Researcher: The target is an outer membrane lipoprotein BamD-like domain-containing protein from Spirochaetota, with this sequence: MFKKTLFSSFLLLVFFGCSSVNVRPLSELSDPRLIFEEGLKLVSAKEYNMAMDYFNFILTNYSQPENEKYYSWALYETGFCFYMLGDDKQALDHFNLVLGSAKTRGPRNLASLLKDKISRGNGYKNTSYN

The starting binder is an antibody Fv: VH: EVQLVESGGGLVQPGGSLRLSCAASGFNYLLDLIHWVRQAPGKGLEWVGLIILRFGPTIYDPKFQDRATISADNSKNTAYLQMNSLRAEDTAVYYCAREDDLYIDYWGQGTLVTVSS VL: DIQMTQSPSSLSASVGDRVTITCRASRDVRNYLNWYQQKPGKAPKVLIYYADTLAEGVPSRFSGSGSGTDYTLTISSLQPEDFATYYCLQEWYPTDTFGQGTKVEIK

Folding the sequences together gives this model.
């Protein structure tokens, strides 16, 4: 009873969260800057899975080198979303891709800082315990 | 067009503090970086640190880490440099500069801070 | 922890001369090496980024080259307006490092 009530309350919180976030659908957007800005609104609303839909759209449709700025930021923000969801493996994978390919400082420096934070702050996530 | 304007310079006594402002306009502020760079009279450029305006993380040259604070108020498109425990060698022109993703492309005019007894 | 060493520290040259300024990094900076020009009383201005790419509006007599730890700024035919101090800057590591500068004086 209580656990089912919490699950129902979680669904209501998700619905309530979605109704408090006003984003334009990807089908209406053709400018990677605008797509990225909608993704940022979703990050601010803690809708990380939805935010990644927007960032992944950039990664698929607006690649390097023509779209270096928004591609590199989208790659970082995807890693950040995985980090906030507690998926440190996917977060580290994306931060390593940023560090290996991005020509821009913002994504590189943030990826480096969060990679270091994962190493210091979550030892049990970074190791196999005996 | 992109414009950066520093303010808050002037005469400061040793042991005092400075608080500089960098007012920015004409670009997409949130995806850019703001650097602080200083130059003592007749000397070279010295990097102090930066702020990544996306969420506000900061990075400093280690020699300033303990007494410098870079911050931003994104609602005012303004970045700040606070430095404490000033000494004569902190006398310099202080520049703020924007990095748009690839390199530092715009600099402010600089503001002079003089630390003298 | 990255040192950036420019050579020479200063030079005098005549209009029309080819000028070469070098910048050595203590570790590989992966071509994230920029060149700036600063005239007296002015803020610095970017010339070259990513080792060899000419910034917008910069005259073609300026060029950059190098890789790894060794980088070069070349002015193919020095003009009177090129009297300035030139700085390299590395941006590969989280903290930035300027070279100490090279002052170019026109005879």
């Amino acid at each position: 009873m209580f656990k089912k009530t919490l699950f129902s309350s979680f669904l209501l919180l998700v619905f309530f969260g979605c109704s408090s976030v006003n984003v334009r659908p990807l089908s209406e957007l053709s400018d990677p800057r605008l797509i990225f800005e909608e993704g940022l609104k979703l990050v601010s609303a803690k809708e990380y899975n939805m935010a990644m839909d927007y960032f992944n759209f950039i990664l698929t449709n607006y690649s390097q080198p023509e779209n270096e700025k928004y591609y590199s930021w989208a790659l970082y923000e995807t890693g950040f979303c995985f980090y906030m969801l507690g998926d440190d493996k996917q977060a580290l994978d994306h931060f390593n891709l940023v560090l290996g390919s991005a020509k821009t400082r913002g994504p590189r420096n943030l990826a480096s800082l969060l990679k270091d934070k994962i190493s210091r702050g979550n030892g049990y996530k970074n190791t196999s315990y005996n | 067009e992109v414009q950066l304007v520093e303010s808050g310079g002037g005469l400061v006594q040793p042991g005092g503090s400075l608080r500089l402002s960098c007012a920015a306009s004409g670009f997409n502020y949130l995806l850019d970086l703001i650097h602080w760079v200083r130059q003592a009279p007749g000397k070279g450029l010295e990097w102090v640190g930066l702020i990544i305006l996306r969420f506000g993380p900061t990075i400093y040259d280690p020699k300033f880490q303990d007494r410098a604070t870079i911050s931003a108020d994104n609602s005012k498109n303004t970045a700040y440099l606070q430095m404490n425990s000033l000494r004569a060698e902190d006398t310099a022109v202080y520049y703020c500069a924007r990095e748009d993703d690839l390199y530092i492309d715009y600099w402010g005019q600089g503001t002079l801070v003089t630390v003298s007894s | 922890d990255i040192q950036m060493t420019q050579s020479p520290s200063s030079l005098s040259a005549s209009v029309g001369d080819r000028v070469t300024i070098t910048c050595r990094a203590s570790r590989d900076v992966r071509n994230y090496l920029n060149w700036y020009q600063q005239k007296p009383g002015k803020a610095p201005k970017v010339l070259i980024y990513y080792a060899d790419t000419l910034a917008e509006g910069v005259p073609s007599r300026f060029s950059g080259s190098g890789s790894g730890t060794d980088y070069t700024l070349t002015i193919s035919s020095l003009q009177p307006e090129d009297f300035a101090t030139y700085y390299c800057l590395q941006e590969w590591y989280p903290t930035d490092t300027f070279g100490q500068g090279t002052k170019v004086e026109i005879k």

Where do they meet?

Modeller: At a mostly helical site combining basic Lys69, Lys103, Arg105 and Arg108 with hydrophobic Phe36, Trp73 and Leu110. Target residues take no prefix, while binder residues are marked HC or LC for heavy or light chain and numbered sequentially along each chain. All the structures and binding effects here are computed, not measured.

Researcher: What does HC Asp101 to Gln do?

Modeller: This CDR-H3 aspartate hydrogen-bonds to Trp73, rests against Thr104 and pairs its backbone with that of Arg105. The candidate underperforms the starting design in silico and is dropped. Its binding geometry is too uncertain for contacts to explain why.

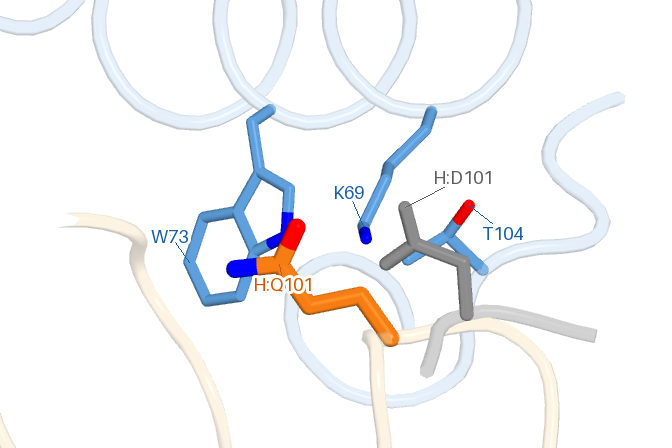
HC Asp101 to Gln near Lys69, Trp73 and Thr104, with the old side chain gray, the new one orange and target residues blue. Only one of the repeated predictions is pictured each time, with dashes for its possible hydrogen bonds; a bond that most other predictions lack is treated as absent in the text.

Researcher: And next door, HC Asp100 to Glu?

Modeller: The aspartate only grazes Lys69. Predicted affinity rises, making this the incumbent, the design that further candidates build on and are compared with. Glutamate forms a salt bridge with Lys69, probably because its extra methylene brings the charge within reach. Other contacts shift too: LC Tyr50 meets Lys103, while HC Arg54 loses its salt bridge to Glu77.

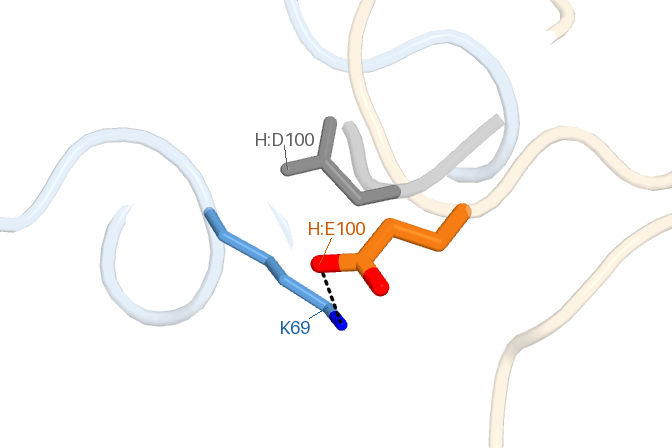
HC Asp100 to Glu, with target Lys69.

Researcher: What about HC Leu30 to Lys, in CDR-H1?

Modeller: The leucine has no lasting contact with the target. Predicted affinity is about unchanged, so the incumbent stays. Lysine pairs with Glu37, but LC Tyr32 loses contact with Lys103. The new salt bridge may barely repay the cost of taking water away from its charges.

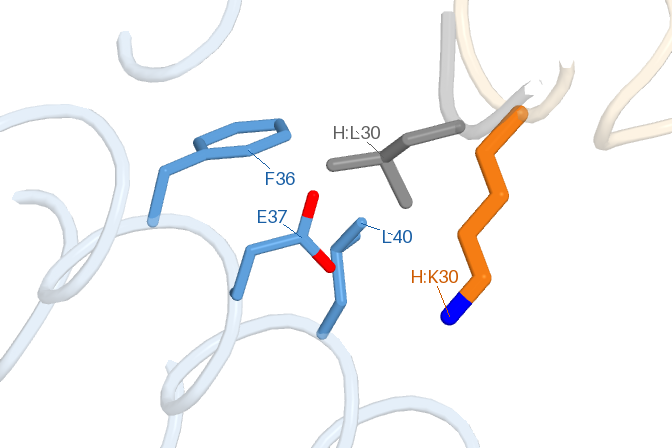
HC Leu30 to Lys beside target Phe36, Glu37 and Leu40.

Researcher: How does LC Pro94 to Leu fare?

Modeller: The proline, in CDR-L3, has a backbone hydrogen bond with Arg105. This candidate scores far above the incumbent and replaces it. Leucine keeps that bond and also lies against Asn109, while HC Arg54 regains Trp73 and Glu77. The longer nonpolar side chain likely fills space that proline leaves open, and a freer backbone may help.

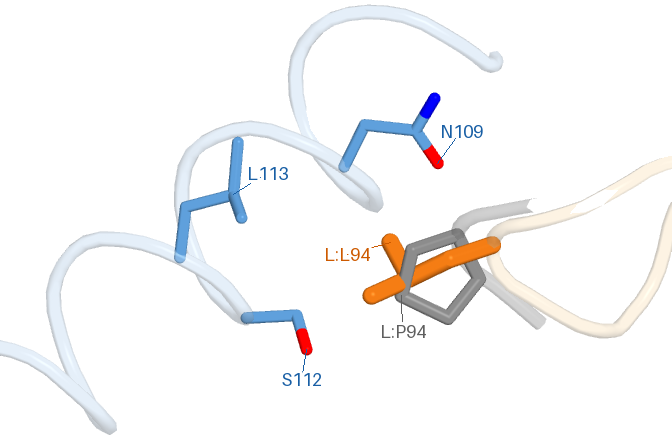
LC Pro94 to Leu, with target Asn109, Ser112 and Leu113.

Researcher: In the same loop, LC Glu91 to Gln?

Modeller: The glutamate makes a salt bridge with Arg105 and a backbone hydrogen bond with Arg108. Predicted affinity falls, so glutamate is retained. Glutamine preserves the hydrogen bond but loses the salt bridge. Since the two side chains are nearly the same size, charge is the likely difference.

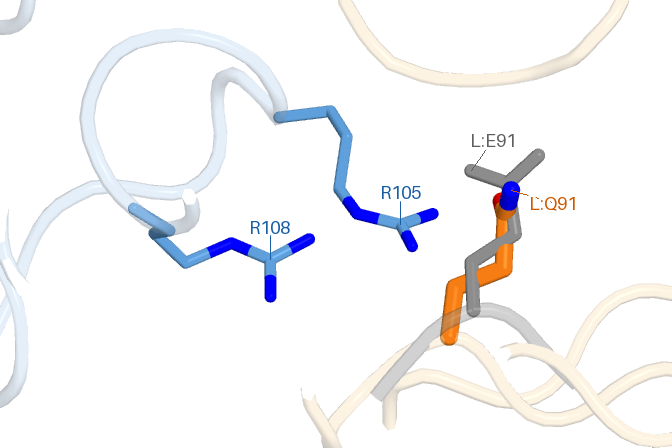
LC Glu91 to Gln beside target Arg105 and Arg108.

Researcher: What about the same substitution in CDR-H3, HC Glu99 to Gln?

Modeller: That glutamate lies along Arg105 and pairs with its charge. The candidate scores level with the incumbent and is not adopted. Glutamine still touches Arg105 without the salt bridge, and LC Glu91 gains one with Arg108. The charge here seems dispensable, perhaps because LC Glu91 and LC Asp96 also pair with Arg105.

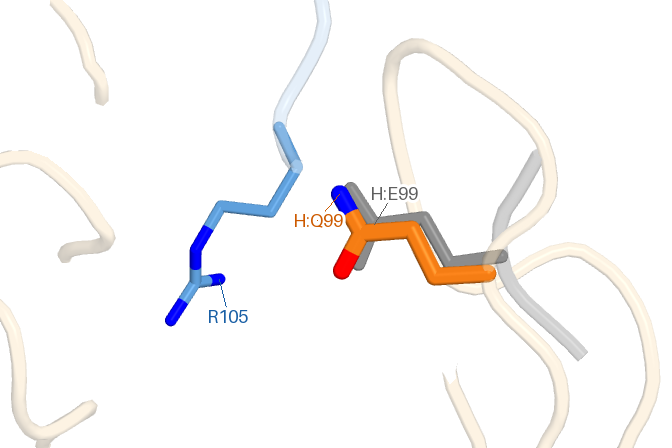
HC Glu99 to Gln, with target Arg105.

Researcher: And HC Glu99 to Trp?

Modeller: This replaces the same partner of Arg105. The result is expected to be a much weaker binder and is discarded. Tryptophan still meets Arg105, and HC Arg54 loses Trp73 and Glu77, but both are also true with glutamine. I therefore suspect that the bulky double ring fits poorly, though the contacts alone do not show it.

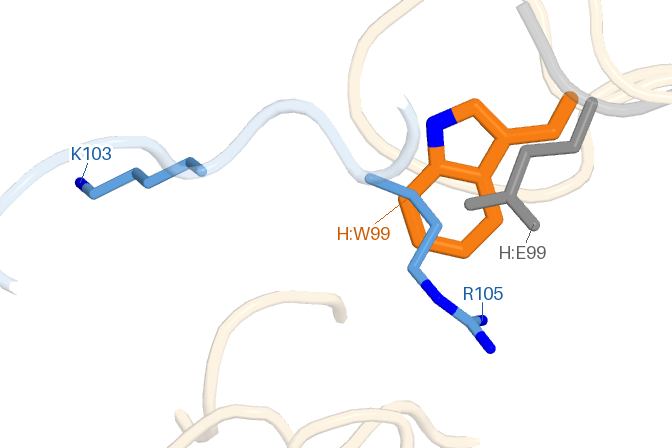
HC Glu99 to Trp near target Lys103 and Arg105.

Researcher: What happens with HC Leu102 to Asp?

Modeller: This CDR-H3 leucine rests against Lys103. Predicted affinity decreases sharply, and leucine stays. Aspartate touches Lys103 but forms no salt bridge. Lysine has a long hydrocarbon stem, so the position probably needs nonpolar surface, and a partly buried, unpaired charge would be costly.

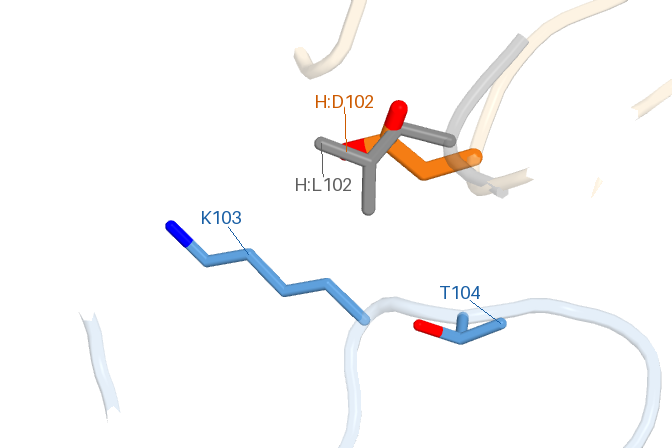
HC Leu102 to Asp, with target Lys103 and Thr104.

Researcher: How about HC Glu99 to Tyr?

Modeller: Again the starting point is the glutamate bridged to Arg105. Predicted affinity hardly moves, and the incumbent stands. Tyrosine lies against Arg105 and hydrogen-bonds to its backbone, which may offset the lost salt bridge. An aromatic ring is thus tolerated, suggesting that tryptophan's problem is its particular size or shape.

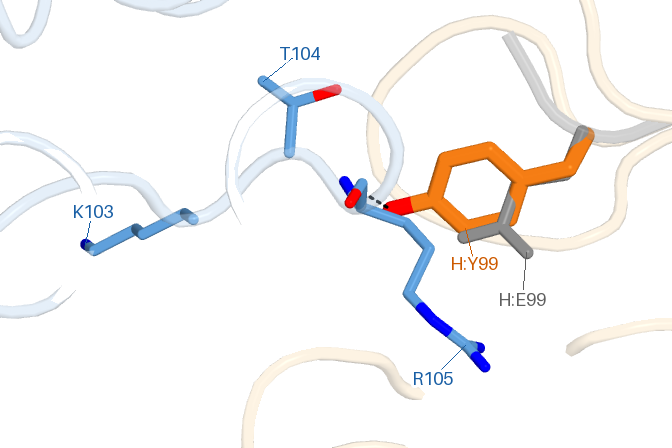
HC Glu99 to Tyr beside target Lys103, Thr104 and Arg105.

Researcher: What does HC Asp101 to Gln do in the present incumbent?

Modeller: Here the aspartate touches Lys69, hydrogen-bonds to Thr104 and retains its backbone pairing with Arg105. The candidate scores below the incumbent and is set aside. Glutamine stays in contact with all three but loses the hydrogen bond to Thor104. With the same result in two backgrounds, the short acidic side chain appears to fit this basic surface better.

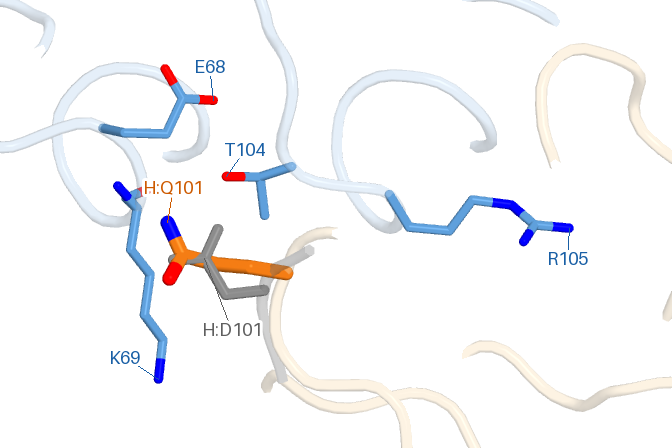
HC Asp101 to Gln among target Glu68, Lys69, Thr104 and Arg105.

Researcher: What about HC Asn28 to Asp, HC Leu31 to Phe and LC Tyr32 to Phe together?

Modeller: In CDR-H1, the asparagine has no stable contact and the leucine touches Phe36 and Trp73. The CDR-L1 tyrosine lies against Lys103 and Arg108. The combination outperforms the incumbent in silico, and all three substitutions carry forward. HC Asp28 forms a salt bridge with Arg33, HC Phe31 adds Lys69 and Tyr70 to the leucine's contacts, and LC Phe32 keeps the tyrosine's. The new charge pair and broader aromatic packing are both plausible causes, but no single substitution can be credited.

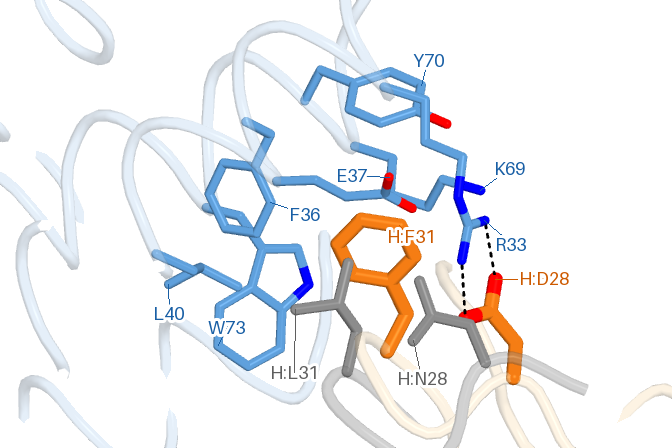
HC Leu31 to Phe and HC Asn28 to Asp, with target Arg33, Phe36, Glu37, Leu40, Lys69, Tyr70 and Trp73.

Researcher: And HC Pro57 to Thr, in CDR-H2?

Modeller: The proline sits against Leu110. Predicted affinity increases, giving a new incumbent. Threonine keeps Leu110, adds Tyr129 and hydrogen-bonds to the backbone of Ser128, while HC Phe55 gains Trp73, Tyr129 and Asn130. Unlike proline, threonine can donate hydrogen bonds, which probably helps the loop engage the target's C-terminal end.

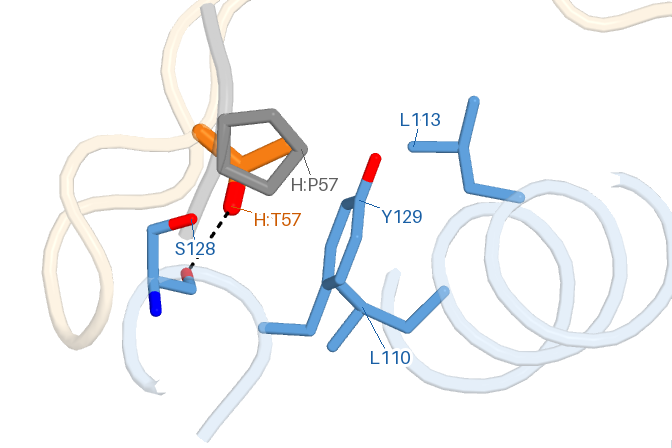
HC Pro57 to Thr near target Leu110, Leu113, Ser128 and Tyr129.

Researcher: How do HC Leu30 to Val, HC Ile52 to Leu and LC Leu94 to Phe fare as a set?

Modeller: HC Leu30 now touches Glu37, and HC Ile52, in CDR-H2, touches Leu110. LC Leu94 meets Asn109 and Leu113 and has its backbone bond with Arg105. This candidate is expected to be a weaker binder, so none is kept. The valine contacts Phe36 instead, the new leucine adds Gly106, and the phenylalanine retains only Leu113. The lost CDR-L3 contacts may matter, but the three effects cannot be separated here.

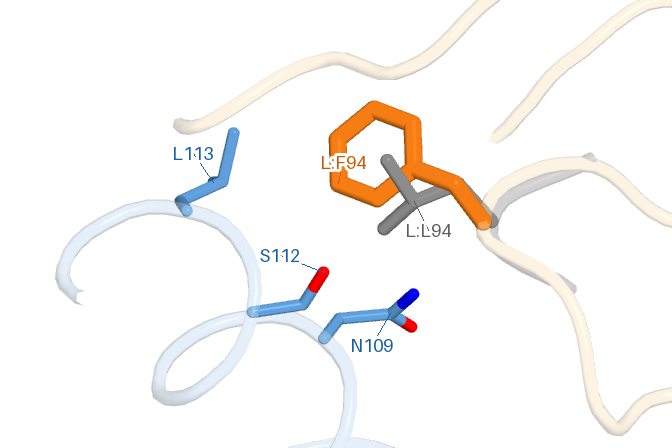
LC Leu94 to Phe within the triple substitution, with target Asn109, Ser112 and Leu113.

Researcher: What about HC Glu99 to Asp?

Modeller: The glutamate still holds Arg105 through packing and charge. There is no real change in predicted affinity, so it remains. The shorter aspartate only brushes Arg105, while HC Glu100 and HC Asp101 rearrange their contacts. This again suggests that this particular salt bridge adds little.

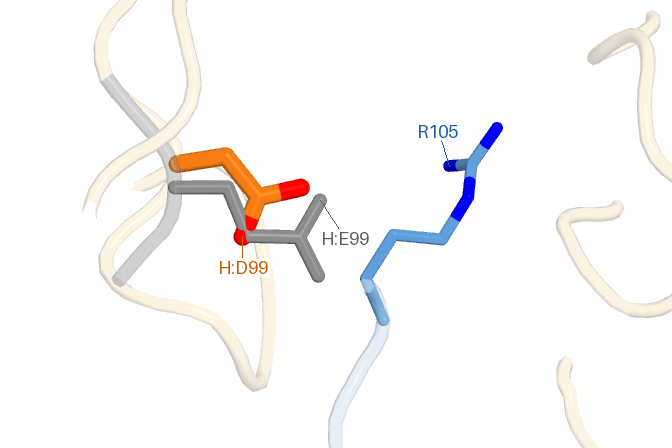
HC Glu99 to Asp beside target Arg105.

Researcher: And HC Phe55 to Arg, HC Thr57 to Val and LC Trp92 to Phe in one candidate?

Modeller: HC Phe55, in CDR-H2, contacts Trp73, Leu110, Ser128, Tyr129 and Asn130. HC Thr57 holds Leu110, Tyr129 and the Ser128 backbone, while LC Trp92, in CDR-L3, skims Leu99 and Arg108. The candidate roughly ties with the incumbent in silico and is not adopted. Arginine bridges to Glu77 and touches Phe80 and Leu110, valine keeps only Leu110, and LC Phe92 grazes Arg108. The new charge pair may compensate for the lost C-terminal contacts.

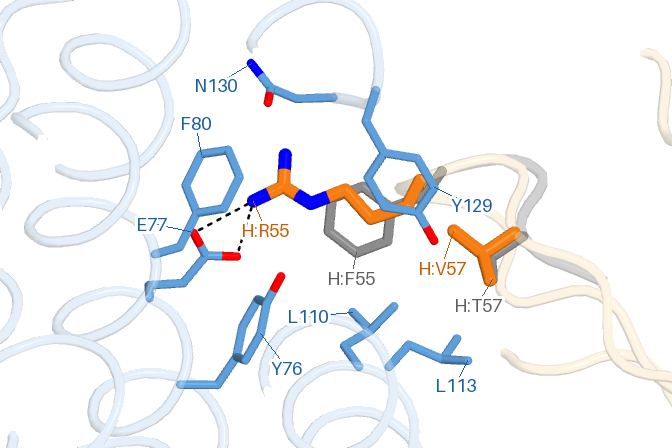
HC Phe55 to Arg and HC Thr57 to Val, with target Tyr76, Glu77, Phe80, Leu110, Leu113, Tyr129 and Asn130.

Researcher: What does HC Phe55 to Arg do alone?

Modeller: The ring spans Trp73, Leu110 and the C-terminal residues, as before. Predicted affinity holds steady, and phenylalanine stays. Arginine again pairs with Glu77 and meets Phe80 and Leu110, apparently trading one set of contacts for another of similar worth.

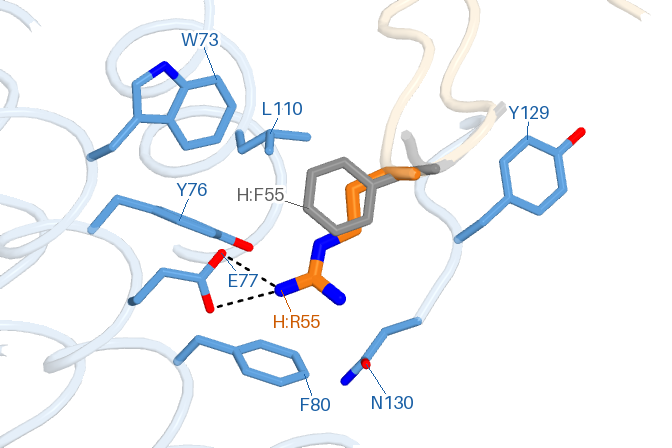
HC Phe55 to Arg among target Trp73, Tyr76, Glu77, Phe80, Leu110, Tyr129 and Asn130.

Researcher: And LC Leu94 to Phe alone?

Modeller: The leucine contacts Asn109 and Leu113 and has the backbone bond with Arg105. The candidate scores about the same as the incumbent, which is retained. Phenylalanine keeps those contacts and adds Ser112 and a backbone bond with Asn109, but HC Glu99 and LC Glu91 lose their salt bridges to Arg105, so gains and losses may cancel. The earlier decline with this substitution therefore probably involves HC Val30, HC Leu52 or the combination.

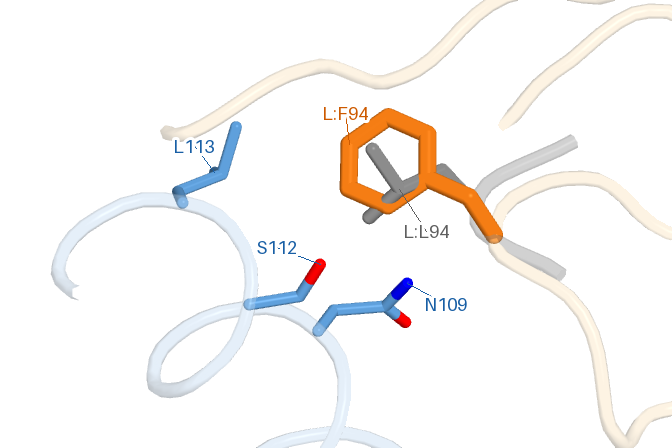
LC Leu94 to Phe alone, with target Asn109, Ser112 and Leu113.

Researcher: Which design comes out best overall?

Modeller: The one carrying HC Asn28 to Asp, HC Leu31 to Phe, HC Pro57 to Thr, HC Asp100 to Glu, LC Tyr32 to Phe and LC Pro94 to Leu. It is expected to be a far stronger binder than the starting design, and its interface is modelled with confidence. Its sequence is: VH: EVQLVESGGGLVQPGGSLRLSCAASGFDYLFDLIHWVRQAPGKGLEWVGLIILRFGTTIYDPKFQDRATISADNSKNTAYLQMNSLRAEDTAVYYCAREEDLYIDYWGQGTLVTVSS VL: DIQMTQSPSSLSASVGDRVTITCRASRDVRNFLNWYQQKPGKAPKVLIYYADTLAEGVPSRFSGSGSGTDYTLTISSLQPEDFATYYCLQEWYLTDTFGQGTKVEIK

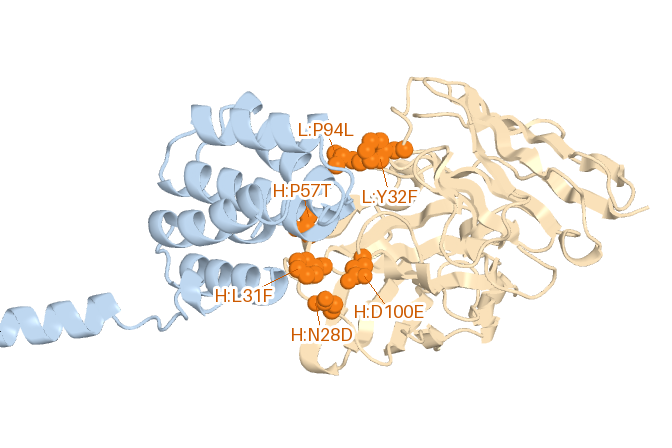
The whole final complex, with the target pale blue, the binder pale orange and side chains that differ from the start as orange spheres.

Researcher: So what does this target want from a binder?

Modeller: The predictions favor acidic side chains of suitable length against its basic residues: HC Glu100 reaching Lys69, LC Glu91 pairing with Arg105 alongside LC Asp96, and the short HC Asp101 beside Thr104. They favor nonpolar packing from HC Leu102 against Lys103 and from leucine or phenylalanine at LC 94 against Asn109 and Leu113, plus threonine at HC 57 near the C-terminal end. HC Asp28 facing Arg33, HC Phe31 on the aromatic patch and LC Phe32 are supported only as a group.

HC 55 accepts phenylalanine or arginine, and HC 99 accepts glutamate, aspartate, glutamine or tyrosine. The predictions argue against tryptophan at HC 99, aspartate at HC 102, and glutamine at HC 101 or LC 91. They also give no reason to add a charge simply because an opposite one lies nearby.